# Mutations in a minibinder directed at a peptidyl-prolyl cis-trans isomerase

The target was a eukaryotic peptidyl-prolyl cis-trans isomerase.

Target sequence: MATSENPRVFFDITLGGEPLGRITFELFADVVPKTAENFRQFCTGESGLKDKFGNPKGYKGSKFHRIIPNFMCQGGDFEKGDGTGSICIWGTKSFEDENFKLKHDQPGLLSMANAGPNTNGSQFFITTVPTPFLDGKHVVFGKVLDGIDVVRKMEHTKTGRRGRDVPDLDVVISQCGEL

Starting binder sequence: MSESERYREERLEELRSLLRSLRSFPFGGYEISAEDIEEHFRRLFKYKGRNSELFREILQEVLEEVRRGR

Folding the sequences together gives this model.
């Protein structure tokens, strides 16, 4: 069925192996189509990129490696798992900042993590409060539609035993896809 | 430790950890100015402090620490 509506994707989240629930997102393909498509394909596994075992590269089975209460939850490094990995659906390490039309003005926004200008890859964060000091620096590309309570549980997980801001128990995207 | 004391200790640790994270490492290759850090804590006061006097007191304590560190 063809539609003009923005894509909707989901994560099922586990904490230390126990289910926390489902987060659903709208991706703002109407504003940032390239950025939204990159995230969508890593949710569905349809990028064509494969790991060393032949499995589709994408967010399934990856973890949130950096969580800072009263700021954001960061994940999407399925390459390295520690914030040092980056790849986009086009097979390169990074792609350009598409635009900065959307602002970090509420909790529950999806925004691209980066290492400076034009270094978007697979890593992203979910805001847990407004973070306007990131405006013009990180591309906002989606929002939580349902499951903000799951994000709040993730936000307040214990961290520090494995490094600063690193969850003590893994926060894992056990399943993901398009709705 | 009372429930109230545990709440206070946990919230204080969360806020001080946030301050350390914002001061210690640039996020995404960008430094976060002392002024932006202070404003972030003011926003937390607006969003999280209005319904808890204890949380408001904790936020004010940390906000004074931010101001002194400028």
């Amino acid at each position: 069925m063809a539609t003009s509506e923005n894509p909707r994707v989901f994560f099922d989240i586990t904490l230390g192996g126990e289910p926390l629930g489902r987060i659903t997102f709208e991706l703002f393909a109407d504003v940032v189509p390239k950025t939204a498509e990159n995230f969508r394909q890593f949710c569905t596994g349809e990028s064509g990129l494969k790991d060393k075992f032949g499995n589709p590269k994408g967010y399934k089975g990856s973890k949130f490696h950096r969580i800072i209460p009263n700021f954001m939850c960061q994940g999407g490094d399925f390459e390295k798992g520690d914030g040092t990995g980056s790849i986009c659906i086009w097979g390169t390490k990074s792609f350009e900042d598409e635009n900065f039309k959307l602002k970090h003005d509420q909790p529950g926004l999806l925004s691209m993590a980066n290492a400076g200008p034009n270094t978007n890859g697979s890593q992203f964060f979910i805001t847990t409060v407004p973070t306007p000091f990131l405006d013009g620096k990180h591309v906002v590309f989606g929002k939580v539609l349902d499951g903000i309570d799951v994000v709040r549980k993730m936000e307040h997980t214990k961290t520090g035993r494995r490094g600063r801001d690193v969850p003590d128990l893994d926060v894992v995207i056990s399943q993901c896809g398009e709705l | 430790m009372s429930e109230s004391e545990r709440y206070r200790e946990e919230r204080l640790e969360e806020l001080r950890s946030l301050l350390r994270s914002l001061r210690s490492f640039p996020f995404g290759g960008y430094e976060i100015s002392a002024e932006d850090i202070e404003e972030h804590f003011r926003r937390l006061f607006k969003y999280k402090g209005r319904n808890s006097e204890l949380f408001r007191e904790i936020l004010q304590e940390v906000l004074e620490e931010v101001r002194r560190g400028r």

All structures were computer models, and their effects on binding were predicted rather than measured.

## Alanine in place of Arg43

Alanine in place of Arg43 was expected to strengthen the complex. Both side chains, on the binder's second helix, packed against target Pro132. With alanine, binder Glu39 also settled against target Pro132 and Phe133, and binder Asp36 formed a salt bridge with target Lys137. Binder Lys48 no longer lay near the like-charged target Arg152. A small side chain may have let the helix sit better on this nonpolar patch. The variant became the parent sequence.

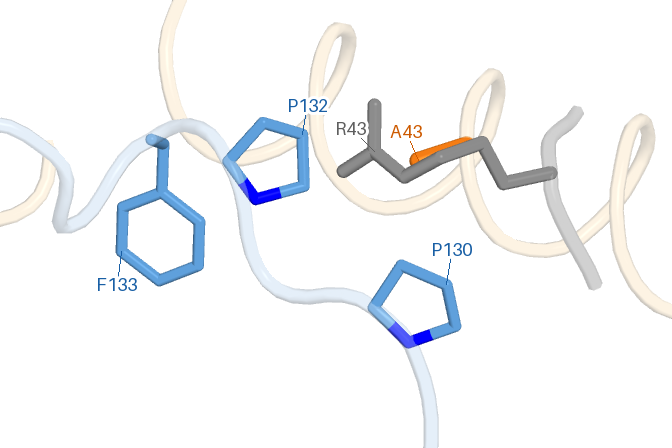
Alanine in place of Arg43 near target Pro130, Pro132 and Phe133, with the old side chain gray, the new one orange and target residues blue. These views use one predicted model apiece and draw its polar contacts as dashes; the text goes by what most predictions agree on, which may be fewer bonds.

## Methionine in place of Leu18 and Tyr30, asparagine in place of Ser21

The main predicted effect of methionine in place of Leu18 and Tyr30, with asparagine in place of Ser21, was a much weaker interaction. In the first helix, Met18 only grazed target Asn70, where leucine had packed, and Asn21 stayed against target Ile68 but lost serine's hydrogen bond to target Asp165. In the loop, Tyr30 had rested on target Gly116, Pro117 and Lys137, whereas Met30 merely brushed Gly116. Binder Phe27, Ile32 and His40 also lost packing. No single mutation could be blamed, and all were discarded.

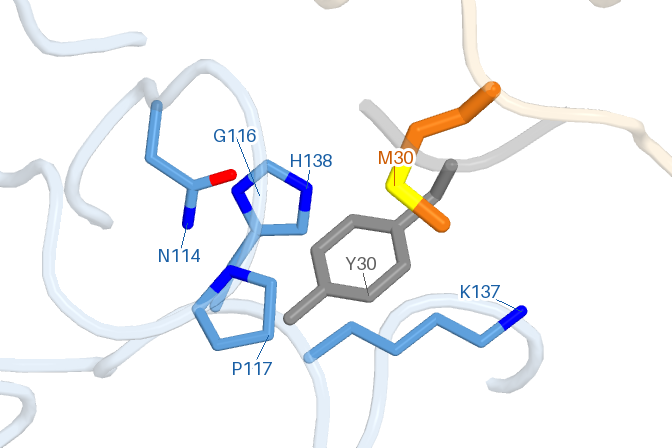
Methionine in place of Tyr30 near target Gly116, Pro117 and Lys137.

## Alanine in place of Ser24 and Phe25

Alanine in place of both Ser24 and Phe25 rendered the binder more potent in the predictions. At the end of the first helix, Ala24 packed against target Arg164, which serine had only skimmed in the parent. In the loop, Ala25 gave up most of phenylalanine's contact with target Arg66. Alanine's preference for helices may have helped, although the two contributions were not separated. Both mutations were carried forward.

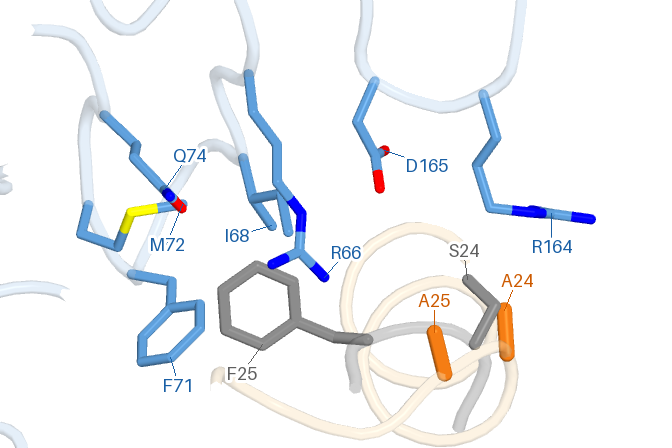
Alanine in place of Ser24 and Phe25, with target residues including Arg66, Arg164 and Asp165.

## Isoleucine in place of Val66

For isoleucine in place of Val66, the computed verdict was no appreciable difference. Neither side chain, in the binder's third helix, made lasting contact with the target, and the parent sequence was retained.

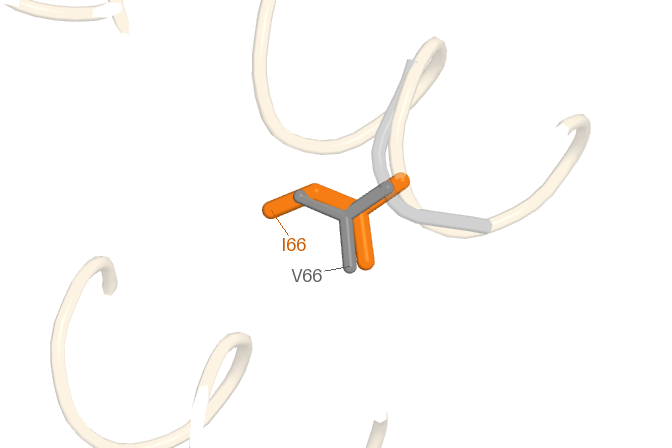
Isoleucine in place of Val66, with no target residue close enough to draw.

## Arginine in place of Ser4, glutamate in place of Gln60

Arginine in place of Ser4, with glutamate in place of Gln60, was expected to leave the complex essentially unchanged. These positions, in the first and third helices, had no stable target contacts before or after, so the new charges found no partners there. Neither was kept.

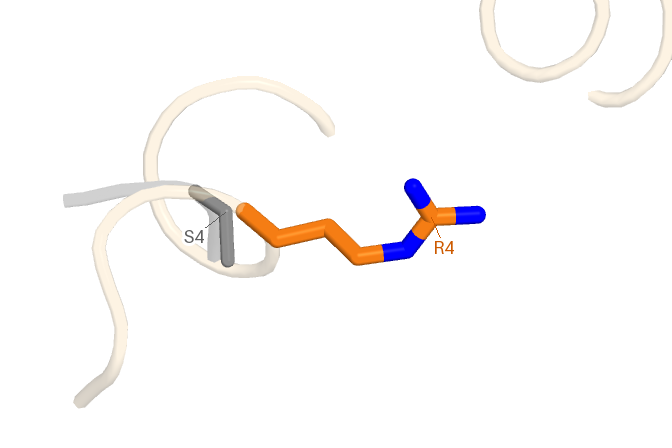
Arginine in place of Ser4, with no target residue in drawing range.

## Tyrosine in place of Gly29

The notable point about tyrosine in place of Gly29 was that it weakened the predicted interaction. Glycine had lightly touched target Asn114, Ala115 and Gly116. Tyrosine packed against the latter two, but neighbouring binder Tyr30 lost its hold on target Pro117. The loop may have needed glycine's small size or backbone freedom to position its other residues. Glycine was retained.

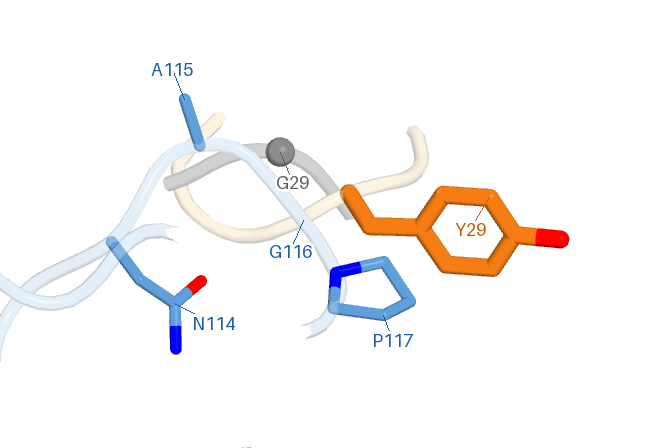
Tyrosine in place of Gly29 beside target Asn114, Ala115, Gly116 and Pro117.

## Asparagine in place of Phe27, leucine in place of Gly28 and Gly29

Asparagine in place of Phe27, with leucine in place of Gly28 and Gly29, made the modelled binder far less potent. Phe27 had packed against target Arg66 and a largely hydrophobic pocket of Phe71, Met72, Phe125, Leu134 and His138. Asn27 offered only a backbone hydrogen bond to target Gln74.

The glycines had touched the target lightly. Leu28 now packed on target Asn114, Ala115 and Gln123, Leu29 took over target Phe71, Phe125 and His138, and both formed backbone hydrogen bonds with target Asn114. The rearranged loop was apparently a poor substitute for an aromatic ring followed by two flexible residues, and it was discarded.

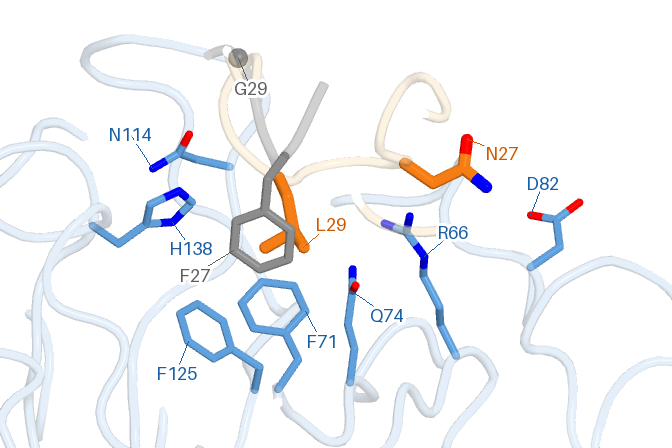
Asparagine in place of Phe27 and leucine in place of Gly29 near target Phe71, Gln74, Asn114, Phe125 and His138, with the old binder overlaid on the new pose.

## Lysine in place of Leu22, histidine in place of Gly29

Lysine in place of Leu22, with histidine in place of Gly29, was computed to be far worse. Leu22, in the first helix, had packed on target Phe71, whereas lysine only grazed target Arg66. His29 lost glycine's light contacts altogether. Binder Phe27 parted from target Phe125 and Leu134, and binder Ala24 from target Arg164, although binder Glu14 gained a hydrogen bond to target Asn70. A charge beside the hydrophobic pocket or added bulk in the loop could each have contributed. The parent sequence stood.

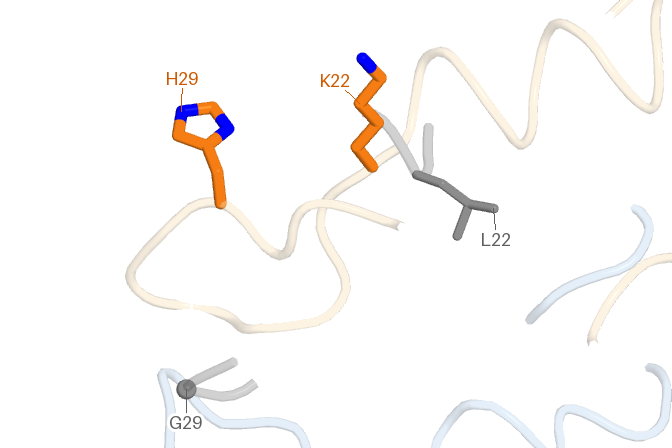
Histidine in place of Gly29 and lysine in place of Leu22, with the old binder overlaid on the new pose and no target residue near enough to draw.

## Glutamate in place of Lys46

Glutamate in place of Lys46 was expected to leave the complex much as it was. Although it lay on the second helix, neither residue steadily engaged the target, which probably explained why reversing the charge mattered so little. Lysine was retained.

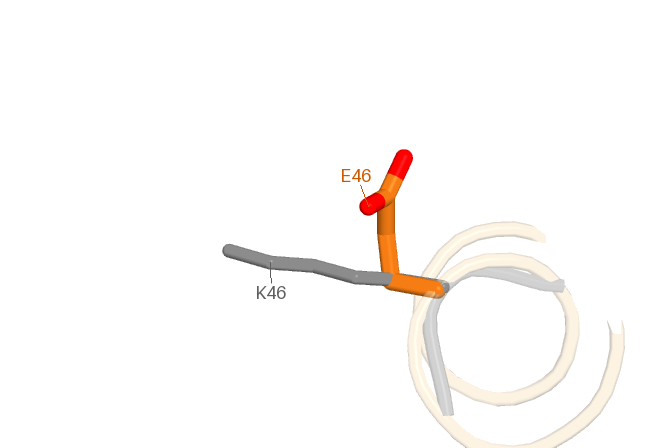
Glutamate in place of Lys46, with no target residue in drawing range.

## Arginine in place of Ser4

The finding for arginine in place of Ser4, taken alone, was that it left the predicted interaction about the same. This position near the binder's amino terminus again made no lasting target contact, and the mutation was not adopted.

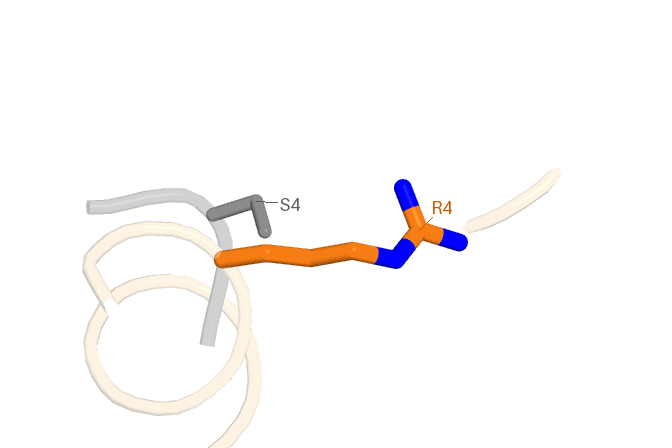
Arginine in place of Ser4, with no target residue close enough to draw.

## Tyrosine in place of Ala25, phenylalanine in place of His40

Tyrosine in place of Ala25, with phenylalanine in place of His40, rendered the binder neither more nor less potent in the predictions. Tyr25 restored packing on target Arg66. On the second helix, Phe40 kept histidine's contacts with target Phe71, Thr131 and Phe133 and added Val129, but could not hydrogen-bond to the backbone of target Asn70. Binder Gly28 gained a backbone hydrogen bond to target Gly116, while binder Leu18 lost its packing on target Asn70. Gains and losses may have cancelled, and neither mutation was kept.

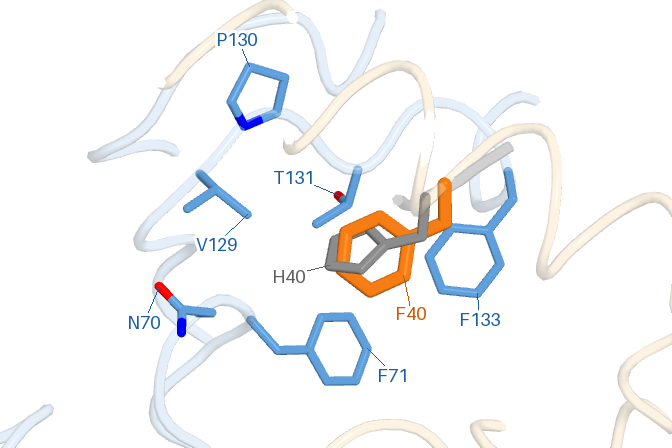
Phenylalanine in place of His40 among target Asn70, Phe71, Val129, Thr131 and Phe133.

## Arginine in place of His40

For arginine in place of His40, the computed verdict was much worse. Histidine had fitted between target Phe71, Thr131 and Phe133 while hydrogen-bonding to the target backbone. The variant could not be placed reliably, so its contacts were unknown. A long, charged side chain plausibly suited this mostly nonpolar site less well than a compact ring. Histidine was retained.

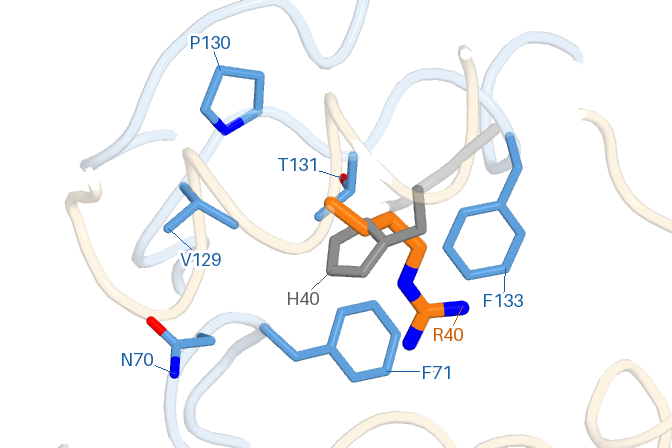
Arginine in place of His40 near target Asn70, Phe71, Thr131 and Phe133, with the variant overlaid on the earlier design's pose.

## Glutamate in place of Gln60

Glutamate in place of Gln60, on its own, was expected to have no real effect on the complex. Neither the amide nor the acid made a persistent target contact from the third helix, and the parent sequence stood.

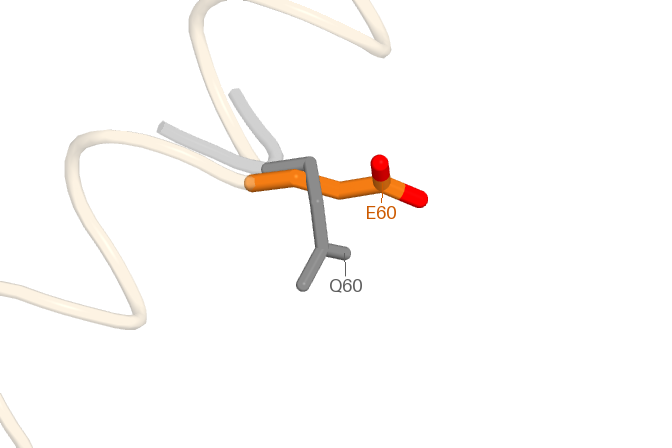
Glutamate in place of Gln60, with no target residue in drawing range.

## Arginine in place of Lys48

The point of interest with arginine in place of Lys48 was that it left the modelled interaction largely undisturbed. Both long, basic side chains hydrogen-bonded to target Asn70 from the second helix and appeared interchangeable. Lysine was kept.

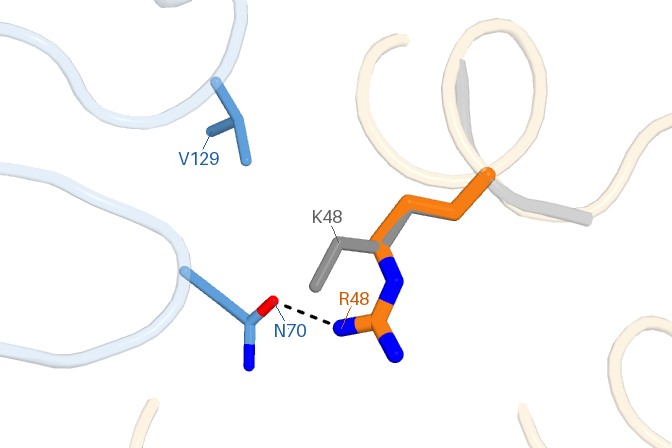
Arginine in place of Lys48 near target Asn70 and Val129.

## Lysine in place of His40

Lysine in place of His40 made the binder far less potent in the predictions. As with arginine, no trustworthy bound arrangement emerged to replace histidine's packing and hydrogen bond. Since phenylalanine had been tolerated in a double mutant, the site seemed to prefer an uncharged ring to a flexible cation. The mutation was discarded.

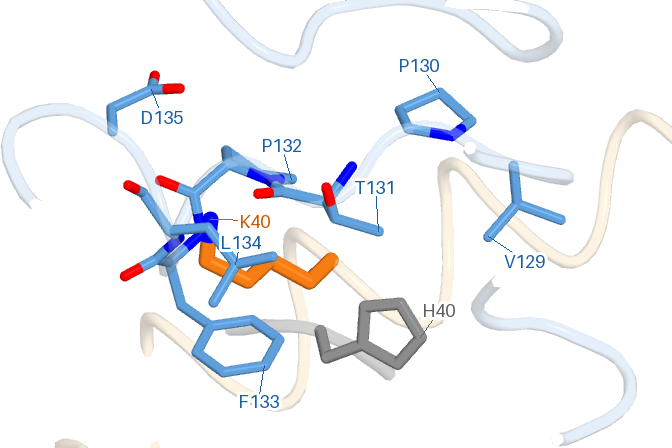
Lysine in place of His40 near target Val129, Thr131, Pro132 and Phe133, with the variant overlaid on the earlier design's pose.

## Lysine in place of Leu18, serine in place of Pro26

Lysine in place of Leu18, with serine in place of Pro26, was computed to be much worse. Leucine's packing on target Asn70 dwindled to a glancing touch, while loop position 26 brushed target Arg66 both before and after. These small changes hardly explained the result. Lysine may have disturbed the binder's own hydrophobic packing, or serine may have loosened a loop that proline had stiffened. Neither was kept.

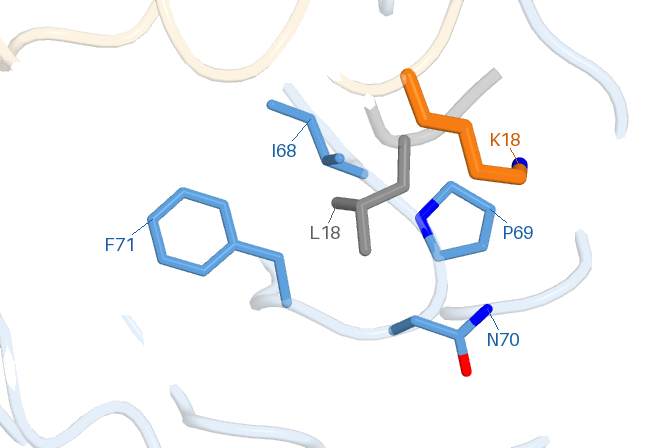
Lysine in place of Leu18 near target Ile68, Pro69, Asn70 and Phe71.

## Serine in place of Glu3, arginine in place of Ser4, histidine in place of Phe55

Serine in place of Glu3, arginine in place of Ser4 and histidine in place of Phe55 were together expected to strengthen the complex. None of these first- and third-helix positions steadily touched the target before or after, and binder Leu18 lost its packing on target Asn70, so the contacts did not explain the gain. Arg4 alone had been neutral, suggesting a role for the other mutations or for the combination. All three were carried forward.

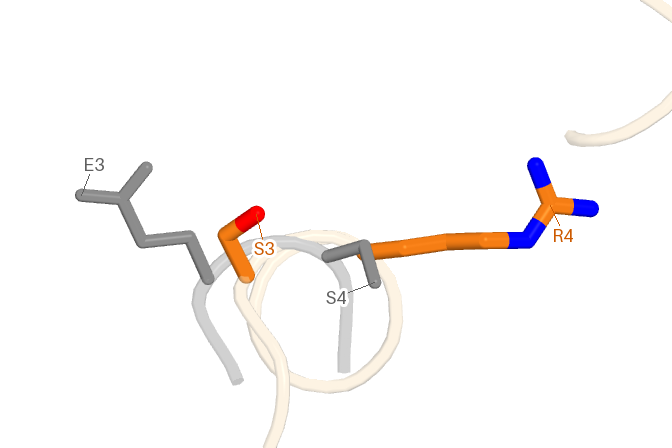
Serine in place of Glu3 and arginine in place of Ser4, with the old binder overlaid on the new pose and no target residue near enough to draw.

## The final design and the preferences of the target

The best design carried Ser3, Arg4, Ala24, Ala25, Ala43 and His55. It was predicted to bind far better than the starting binder, through a confidently modelled interface.

Final binder sequence: MSSRERYREERLEELRSLLRSLRAAPFGGYEISAEDIEEHFRALFKYKGRNSELHREILQEVLEEVRRGR

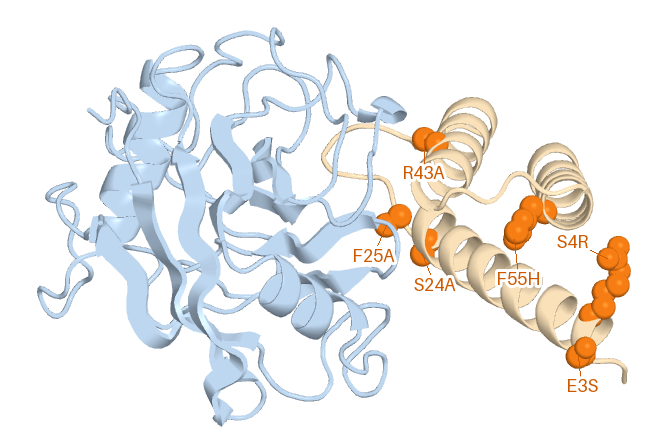
The whole final complex, with the target pale blue, the binder pale orange and side chains that differ from the start as orange spheres.

The predictions favored a hydrophobic centre, with binder Phe27 in the pocket formed by target Phe71, Met72, Phe125, Leu134 and His138, and binder Leu22 against target Phe71. Around it, they favored glycine at binder position 29, Tyr30 over target Gly116, Pro117 and Lys137, and Ser21 hydrogen-bonded to target Asp165. Of these positions, only 29 was tested alone. Alanine was preferred at binder positions 24 and 25 as a pair.

Along the second helix, the models favored a ring at position 40, against target Thr131 and Phe133, a small residue at 43, against target Pro132, and lysine or arginine at 48, bonded to target Asn70. Binder Ile32, Asp36, Glu39, Leu44 and Tyr47 completed this face but were never varied.

The predictions argued against a long, positively charged residue at binder position 40 and against bulk at 29. On the evidence of combined mutations, they also disfavored lysine at 18 or 22 and the loss of Pro26 or the aromatic rings at 27 and 30. Extra packing did not by itself improve predicted binding, and what the models favored most was keeping the loop seated in its pocket and the second helix fitted to the target's nonpolar surface.